Engineer: The target is lipoate--protein ligase from Nitrososphaerota, possibly one domain of it: MKNLANIFKAKKLIKISMSYDNKKNVIGSIKITGDFFIHPEETLETLEDNLANTKLERNEISKKVEESLKNSEAFGFDVNSMTDAIMGCLKNE

The starting nanobody, numbered sequentially along its chain, is: EVQLVESGGGLVQPGRSLTLSCAASGFTVSDYIMGWYRQAPGKQRELVAAIVGDDTYYADSVKGRFTISRDNAKNSIYLQMNSLRPEDTALYYCAARSYDWSKFRYWGQGTQVTVSS

This is the structural model for those sequences.
């Protein structure tokens, strides 16, 4: 497992921290923080949980982000910018 | 010690206005994401409004009627509630979140707002 991180400027700042299995190309665990806001409050934890053990490939990440945010409202990011923030962890590898 | 103390709740008639206050101590409100939540009996706690930097967010049910604001000199946030409806009846909580956290962690005890004839 490797530790990856990214700081991404969407409309608001998104900070990503994750453990990553580079042999399987999967996220172990992920923590998403920043000065964005999301409601219901539980949505962010659900997103983090749903991203665990997910392949770190754009289509897979985008699908999980979209599904996790379906019944929520986010201020400061959207599906694409959150996906970019997460995928950006590989560019910092 | 961190404290959030809400005040300004009460019993009001529909269509009237009320201002809630939240005084914070132990941290600086301008450094945090601040919010108002409410919980009616038998319902889950729900977001009403939030303020982060110069940006504000409102639940759809209160847009146009409620306004969140911050007074840095008094280290306080406020909720101006106009055109109150019976469905606004709830215990209202002030809450604070660092952007290094995924959830609000500092909570007040709440102030009751009751909208009834």
């Amino acid at each position: 497992m490797k530790n990856l991180a990214n700081i991404f400027k969407a409309k608001k700042l998104i900070k990503i921290s994750m453990s990553y299995d580079n042999k399987k190309n999967v996220i172990g665990s992920i923590k998403i923080t920043g000065d964005f806001f999301i409601h219901p409050e539980e949505t962010l934890e659900t997103l983090e949980d749903n991203l665990a053990n997910t392949k770190l490939e754009r289509n897979e990440i985008s699908k999980k982000v979209e599904e996790s945010l379906k019944n929520s409202e986010a201020f400061g990011f959207d599906v694409n910018s959150m996906t970019d923030a997460i995928m950006g962890c590989l560019k910092n590898e | 010690e961190v404290q959030l103390v809400e005040s300004g709740g009460g019993l009001v008639q529909p269509g009237r206005s009320l201002t809630l206050s939240c005084a914070a101590s132990g941290f600086t409100v301008s450094d945090y994401i601040m919010g108002w939540y409410r919980q009616a009996p038998g319902k889950q706690r729900e977001l009403v409004a939030a303020i982060v930097g110069d940006d504000t967010y409102y639940a759809d049910s209160v847009k146009g009627r409620f306004t969140i604001s911050r007074d840095n000199a008094k280290n306080s946030i406020y909720l101006q509630m106009n055109s109150l409806r019976p469905e606004d009846t709830a215990l209202y909580y002030c809450a604070a979140r660092s952007y290094d956290w995924s959830k609000f962690r500092y909570w007040g005890q709440g102030t009751q707002v009751t909208v009834s004839s």

Analyst: All the structures and outcomes here are computed predictions rather than measurements.

Engineer: What do Y57K and F104L do together? Both original rings rest on target F37, and binder F104's backbone hydrogen-bonds to target E41.

Analyst: Predicted affinity falls, so the start remains the working design. No reliable binding arrangement emerges. Losing aromatic contact with target F37 is a plausible cause, though neither change is isolated.

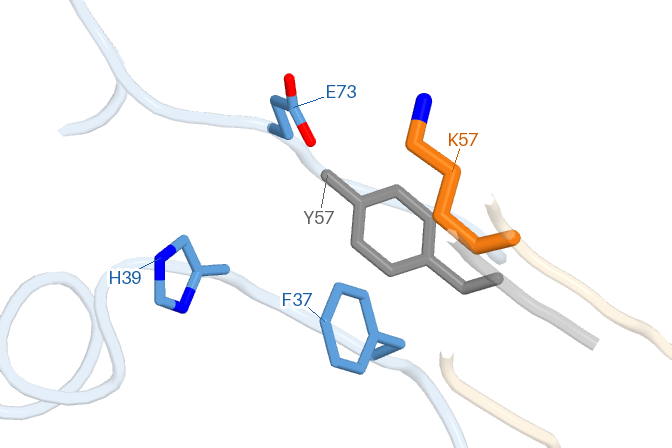
Y57K near target F37, H39 and E73, with the old side chain gray, the new one orange and target residues blue. Dashes in these pictures mark polar contacts in a single prediction; some don't hold up in repeat predictions, and the text doesn't count them.

Engineer: What about V52T with D55F in CDR2? Binder V52 touches target D35, while binder D55 makes a salt bridge with target K12.

Analyst: This candidate is predicted to bind better and becomes the working design. T52 hydrogen-bonds to target D35's backbone, and F55 lies against target F37 and F75. The new hydroxyl and ring probably outweigh the lost salt bridge.

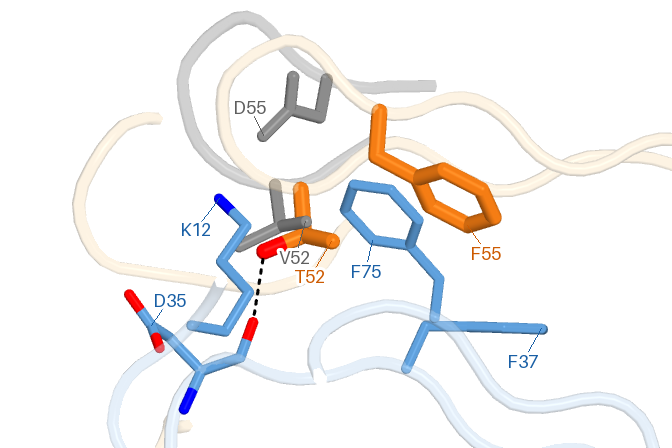
D55F and V52T with target K12, D35, F37 and F75.

Engineer: And Y99N in CDR3? The tyrosine sits against target G34 and D35, with a backbone-to-backbone hydrogen bond to G34.

Analyst: It is predicted to be harmless but brings no clear gain, so Y99 stays. Asparagine retains those contacts and adds hydrogen bonds to target K15 and T33. The backbone may matter more than the side chain here.

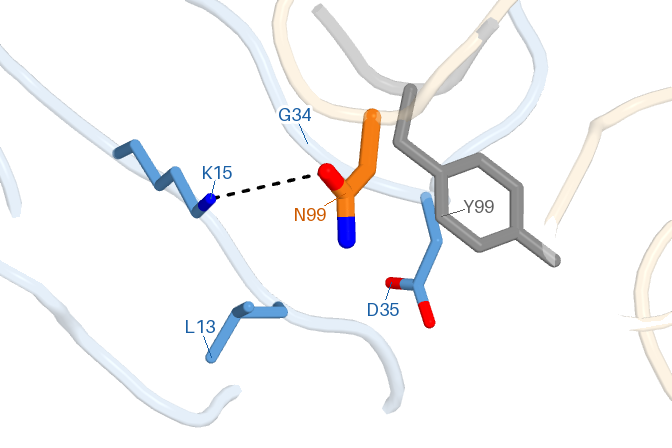
Y99N with target L13, K15, G34 and D35.

Engineer: How does K103T fare? This CDR3 lysine leans on target E41 and forms a salt bridge with E45.

Analyst: It is predicted to bind worse and is dropped. The binder's placement becomes uncertain. Short, neutral threonine presumably cannot replace a long, positive side chain beside those helical glutamates.

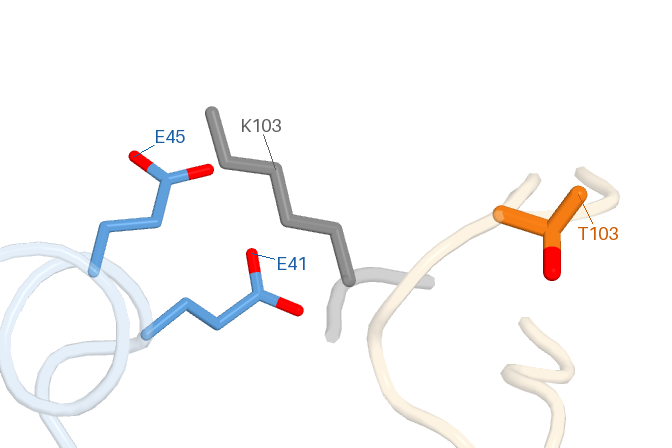
K103T laid onto the earlier design's pose, with target E41 and E45.

Engineer: Suppose that lysine changes through K103R, while Y99A removes the ring beside target G34 and D35?

Analyst: Predicted affinity rises, and both changes enter the working design. R103 forms salt bridges with both target E41 and E45, while A99 keeps the tyrosine's contacts. Arginine's broad charged group may explain the gain, but alanine could contribute too.

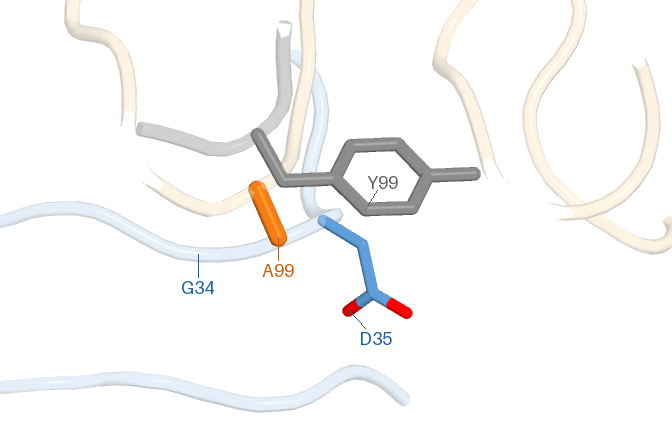
Y99A with target G34 and D35.

Engineer: What happens with D100L and R103H? Binder D100 pairs with target K15, and R103 with those two glutamates.

Analyst: The pair is predicted to be very harmful and is discarded. L100 only grazes target T33. H103 still hydrogen-bonds to both glutamates, but histidine is mostly neutral, so lost charge pairing at either position is the likely cost.

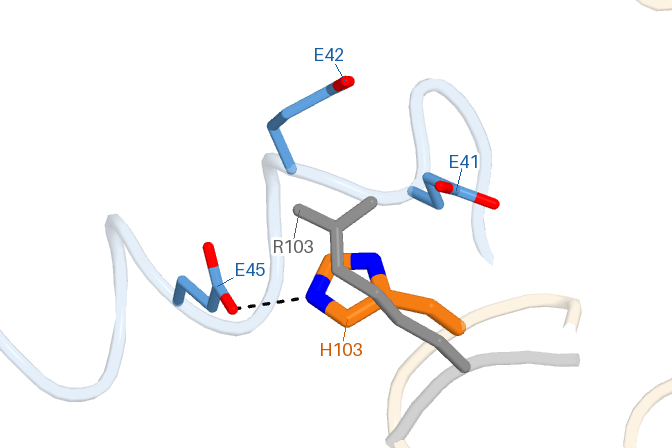
R103H with target E41, E42 and E45.

Engineer: And I33Y with T52A? Binder I33, in CDR1, touches target D35, while T52 meets target K12 and bonds to D35's backbone.

Analyst: Predicted affinity falls sharply, so neither is kept. There is no dependable model of this complex. Tyrosine might crowd the target loop, and alanine lacks threonine's hydrogen-bonding hydroxyl.

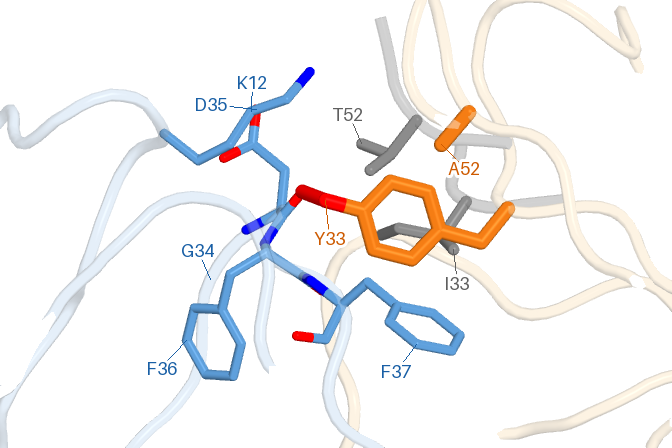
I33Y and T52A with target K12, G34, D35, F36 and F37.

Engineer: How about R103Y with F104D? The arginine pairs with target E41 and E45, and the phenylalanine's backbone bonds to E41.

Analyst: This candidate is predicted to bind far worse and is set aside. It cannot be placed convincingly on the target. Removing a positive charge and adding a negative one probably suits this acidic patch poorly.

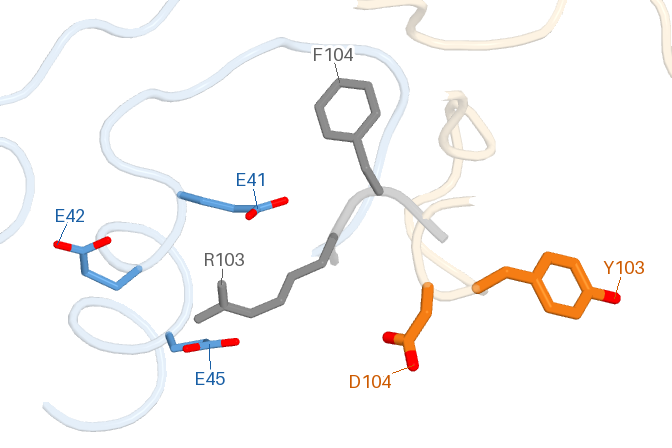
R103Y and F104D laid onto the earlier design's pose, with target E41, E42 and E45.

Engineer: What does Y32W do? This CDR1 tyrosine has no consistent contact with the target.

Analyst: It is predicted to be very helpful and joins the working design. Tryptophan makes no consistent contact either, so the contacts do not explain the gain. It might support the binder's loops, but that is conjecture.

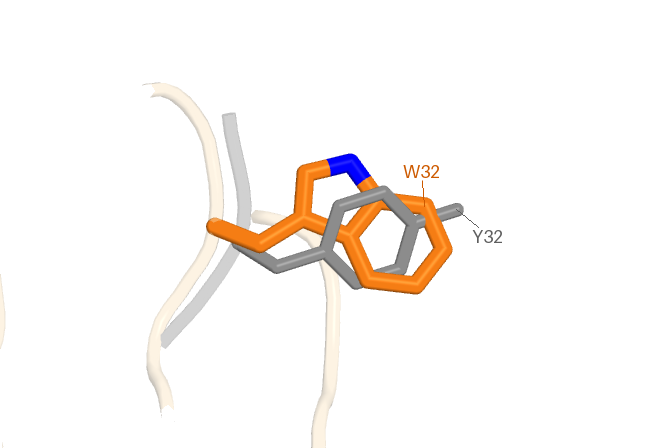
Y32W, with no target residue close enough to be drawn.

Engineer: And F55D with A99I? Binder F55 rests on target F37 and F75. A99 lies against target G34 and D35, its backbone bonding to T33 and G34.

Analyst: Predicted affinity falls steeply, and the working design stands. I99 retains the G34 and D35 contacts. D55 regains its salt bridge with target K12 and still touches F75, but leaves F37. Binder D60 also nears the like-charged target E73. Losing the ring seems the likelier cause, although isoleucine may share the blame.

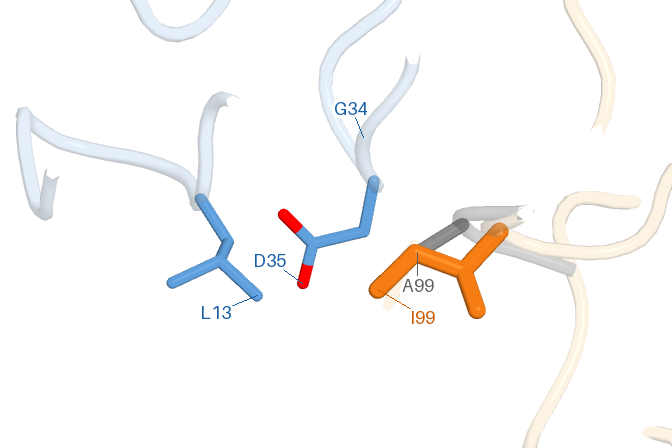
A99I with target L13, G34 and D35.

Engineer: What about R97Y? This CDR3 arginine hydrogen-bonds to the target backbone at G34 and F36.

Analyst: The change is predicted to be very harmful, so R97 stays. No trustworthy binding arrangement appears. Arginine can donate hydrogen bonds to several backbone carbonyls at once, which tyrosine presumably cannot reproduce.

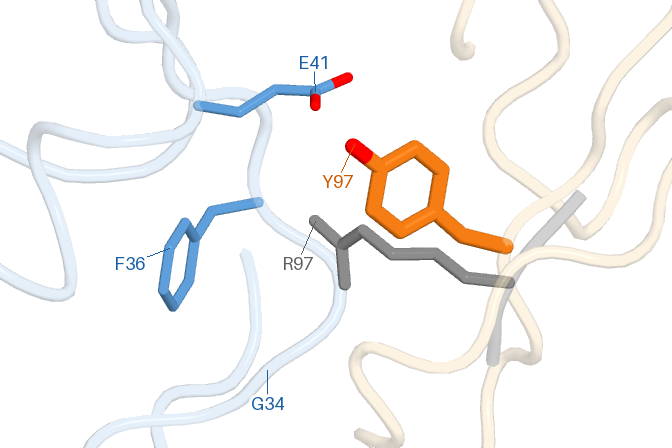
R97Y with target G34, F36 and E41.

Engineer: How do F55I and Y57Q fare together? Both rings touch target F37, with F55 also on target F75 and Y57 on target H39.

Analyst: The candidate is predicted to bind much worse and is dropped. I55 meets target K11, K12 and F75, while Q57 touches F75 and hydrogen-bonds to target E73. Neither reaches F37, and the new contacts seem poor substitutes for aromatic packing.

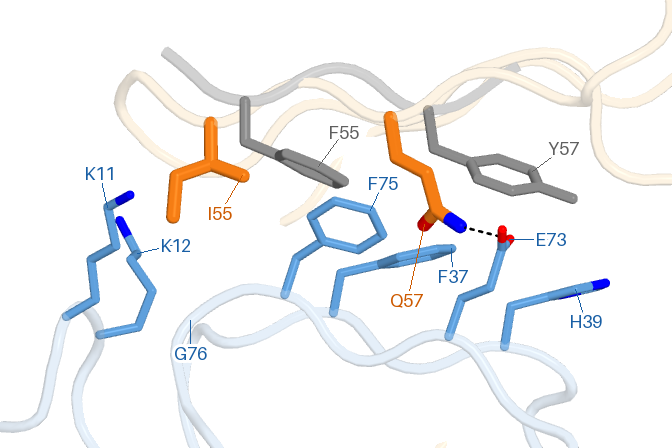
F55I and Y57Q with target K11, K12, F37, H39, E73, F75 and G76.

Engineer: And Y57L alone, replacing the ring against target F37 and H39?

Analyst: Predicted affinity falls a long way, so Y57 remains. Leucine touches both residues and adds target F75, so the list of partners does not explain the loss. Tyrosine's flat shape or its hydroxyl may be what matters.

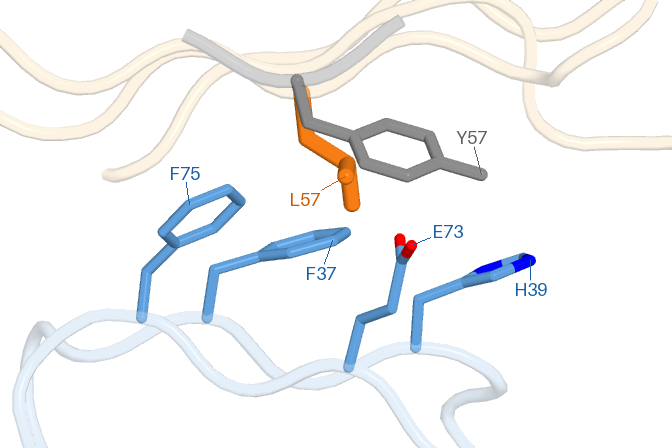
Y57L with target F37, H39, E73 and F75.

Engineer: What of F55E with R97K? They replace the ring on target F37 and F75 and the arginine bonded to target G34 and F36.

Analyst: Together they are predicted to be very harmful, and neither is carried forward. E55 trades the aromatic contacts for a salt bridge with target K11, and K97 keeps only the G34 bond. Either loss could be responsible, suggesting that suitable charges alone are insufficient.

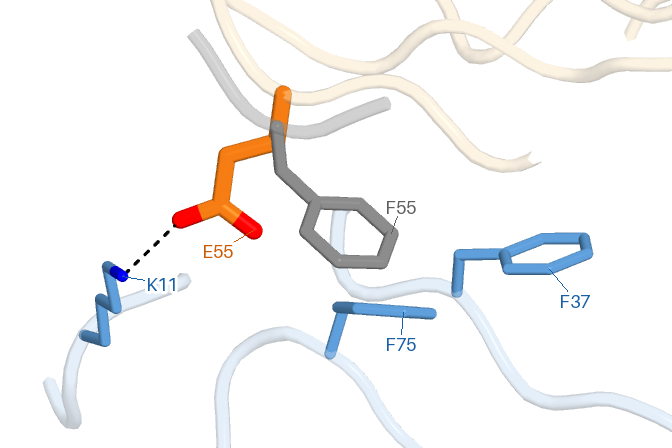
F55E with target K11, F37 and F75.

Engineer: And Y57H with R97W? The tyrosine contacts target F37 and H39, and the arginine holds that same stretch of target backbone.

Analyst: This candidate is predicted to bind far worse, leaving the working design unchanged. Its position on the target is unresolved. Bulky tryptophan probably disrupts the backbone bonding, and histidine's own effect cannot be separated.

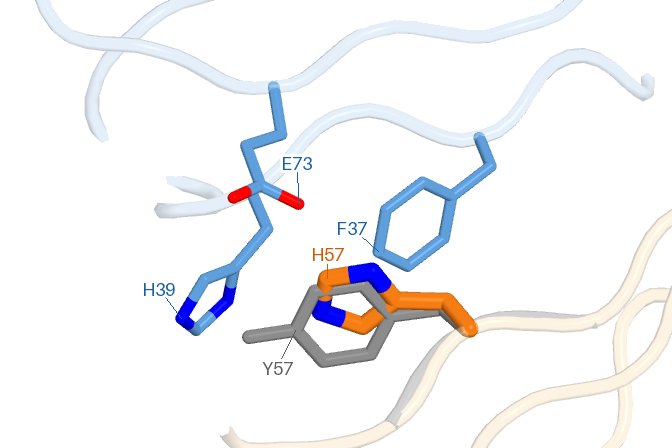
Y57H laid onto the earlier design's pose, with target F37, H39 and E73.

Engineer: What does W101E do? This CDR3 tryptophan only brushes target T33 and G34.

Analyst: Predicted affinity rises, and the working design takes the change. E101 has no lasting target contact, but neighbouring S102 gains a hydrogen bond to target K31. The benefit may be indirect, through a small adjustment of the loop.

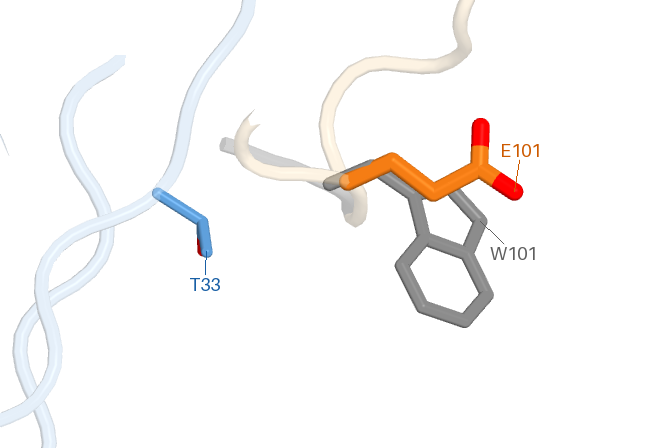
W101E with target T33.

Engineer: And F55D by itself? The phenylalanine now lies against target K11, K12, F75 and G76.

Analyst: It is predicted to be very harmful, so F55 stays. Aspartate merely skims target K12, and binder Y37 loses its hydrogen bond to target E41. This isolates position 55 and suggests that broad packing matters more there than a charge opposite the lysines.

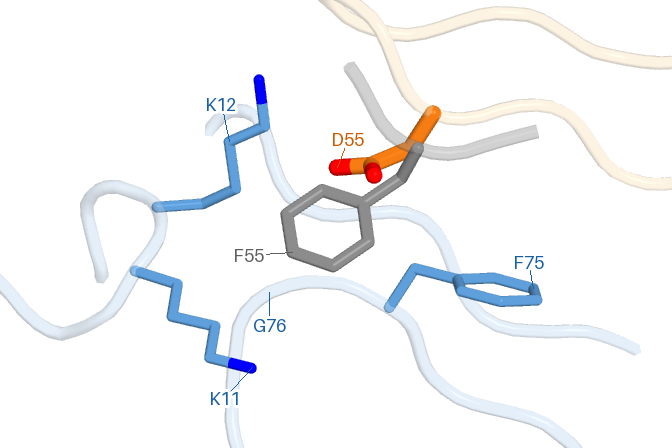
F55D with target K11, K12, F75 and G76.

Engineer: Which design is best overall?

Analyst: The one carrying Y32W, V52T, D55F, Y99A, W101E and K103R, which has a confidently modelled interface and is predicted to bind far better than the start: EVQLVESGGGLVQPGRSLTLSCAASGFTVSDWIMGWYRQAPGKQRELVAAITGDFTYYADSVKGRFTISRDNAKNSIYLQMNSLRPEDTALYYCAARSADESRFRYWGQGTQVTVSS

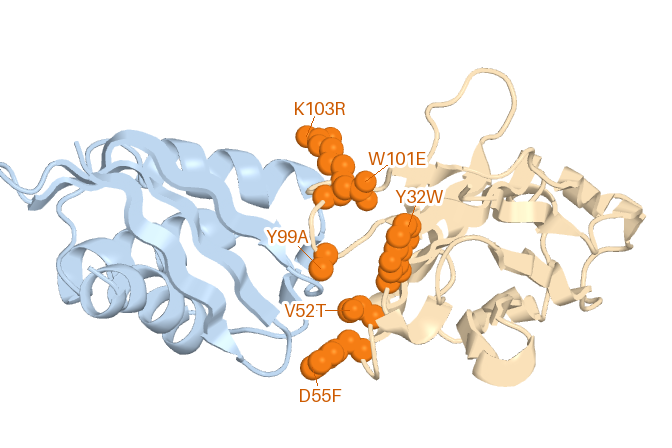
The whole final complex, with the target pale blue, the binder pale orange and side chains that differ from the start as orange spheres.

Engineer: What does this target want from a binder?

Analyst: The predictions favor aromatic rings at binder 55 and 57, covering the target surface around K12, F37, H39 and F75. Along the target's G34 to F36 loop, they favor backbone hydrogen bonds from binder R97, T52 and position 99, where alanine suffices. Binder 103 does best long and positive, facing target E41 and E45. Binder D100 against target K15, and I33 and F104 beside target F37, also look worth keeping, though they are only changed in pairs. W32 and E101 are favored without steady target contact.

The predictions argue against an acid at 55, leucine at 57, an aromatic replacement for R97 and a neutral residue at 103. They also show that a new salt bridge or hydrogen bond need not repay the loss of a well-placed ring.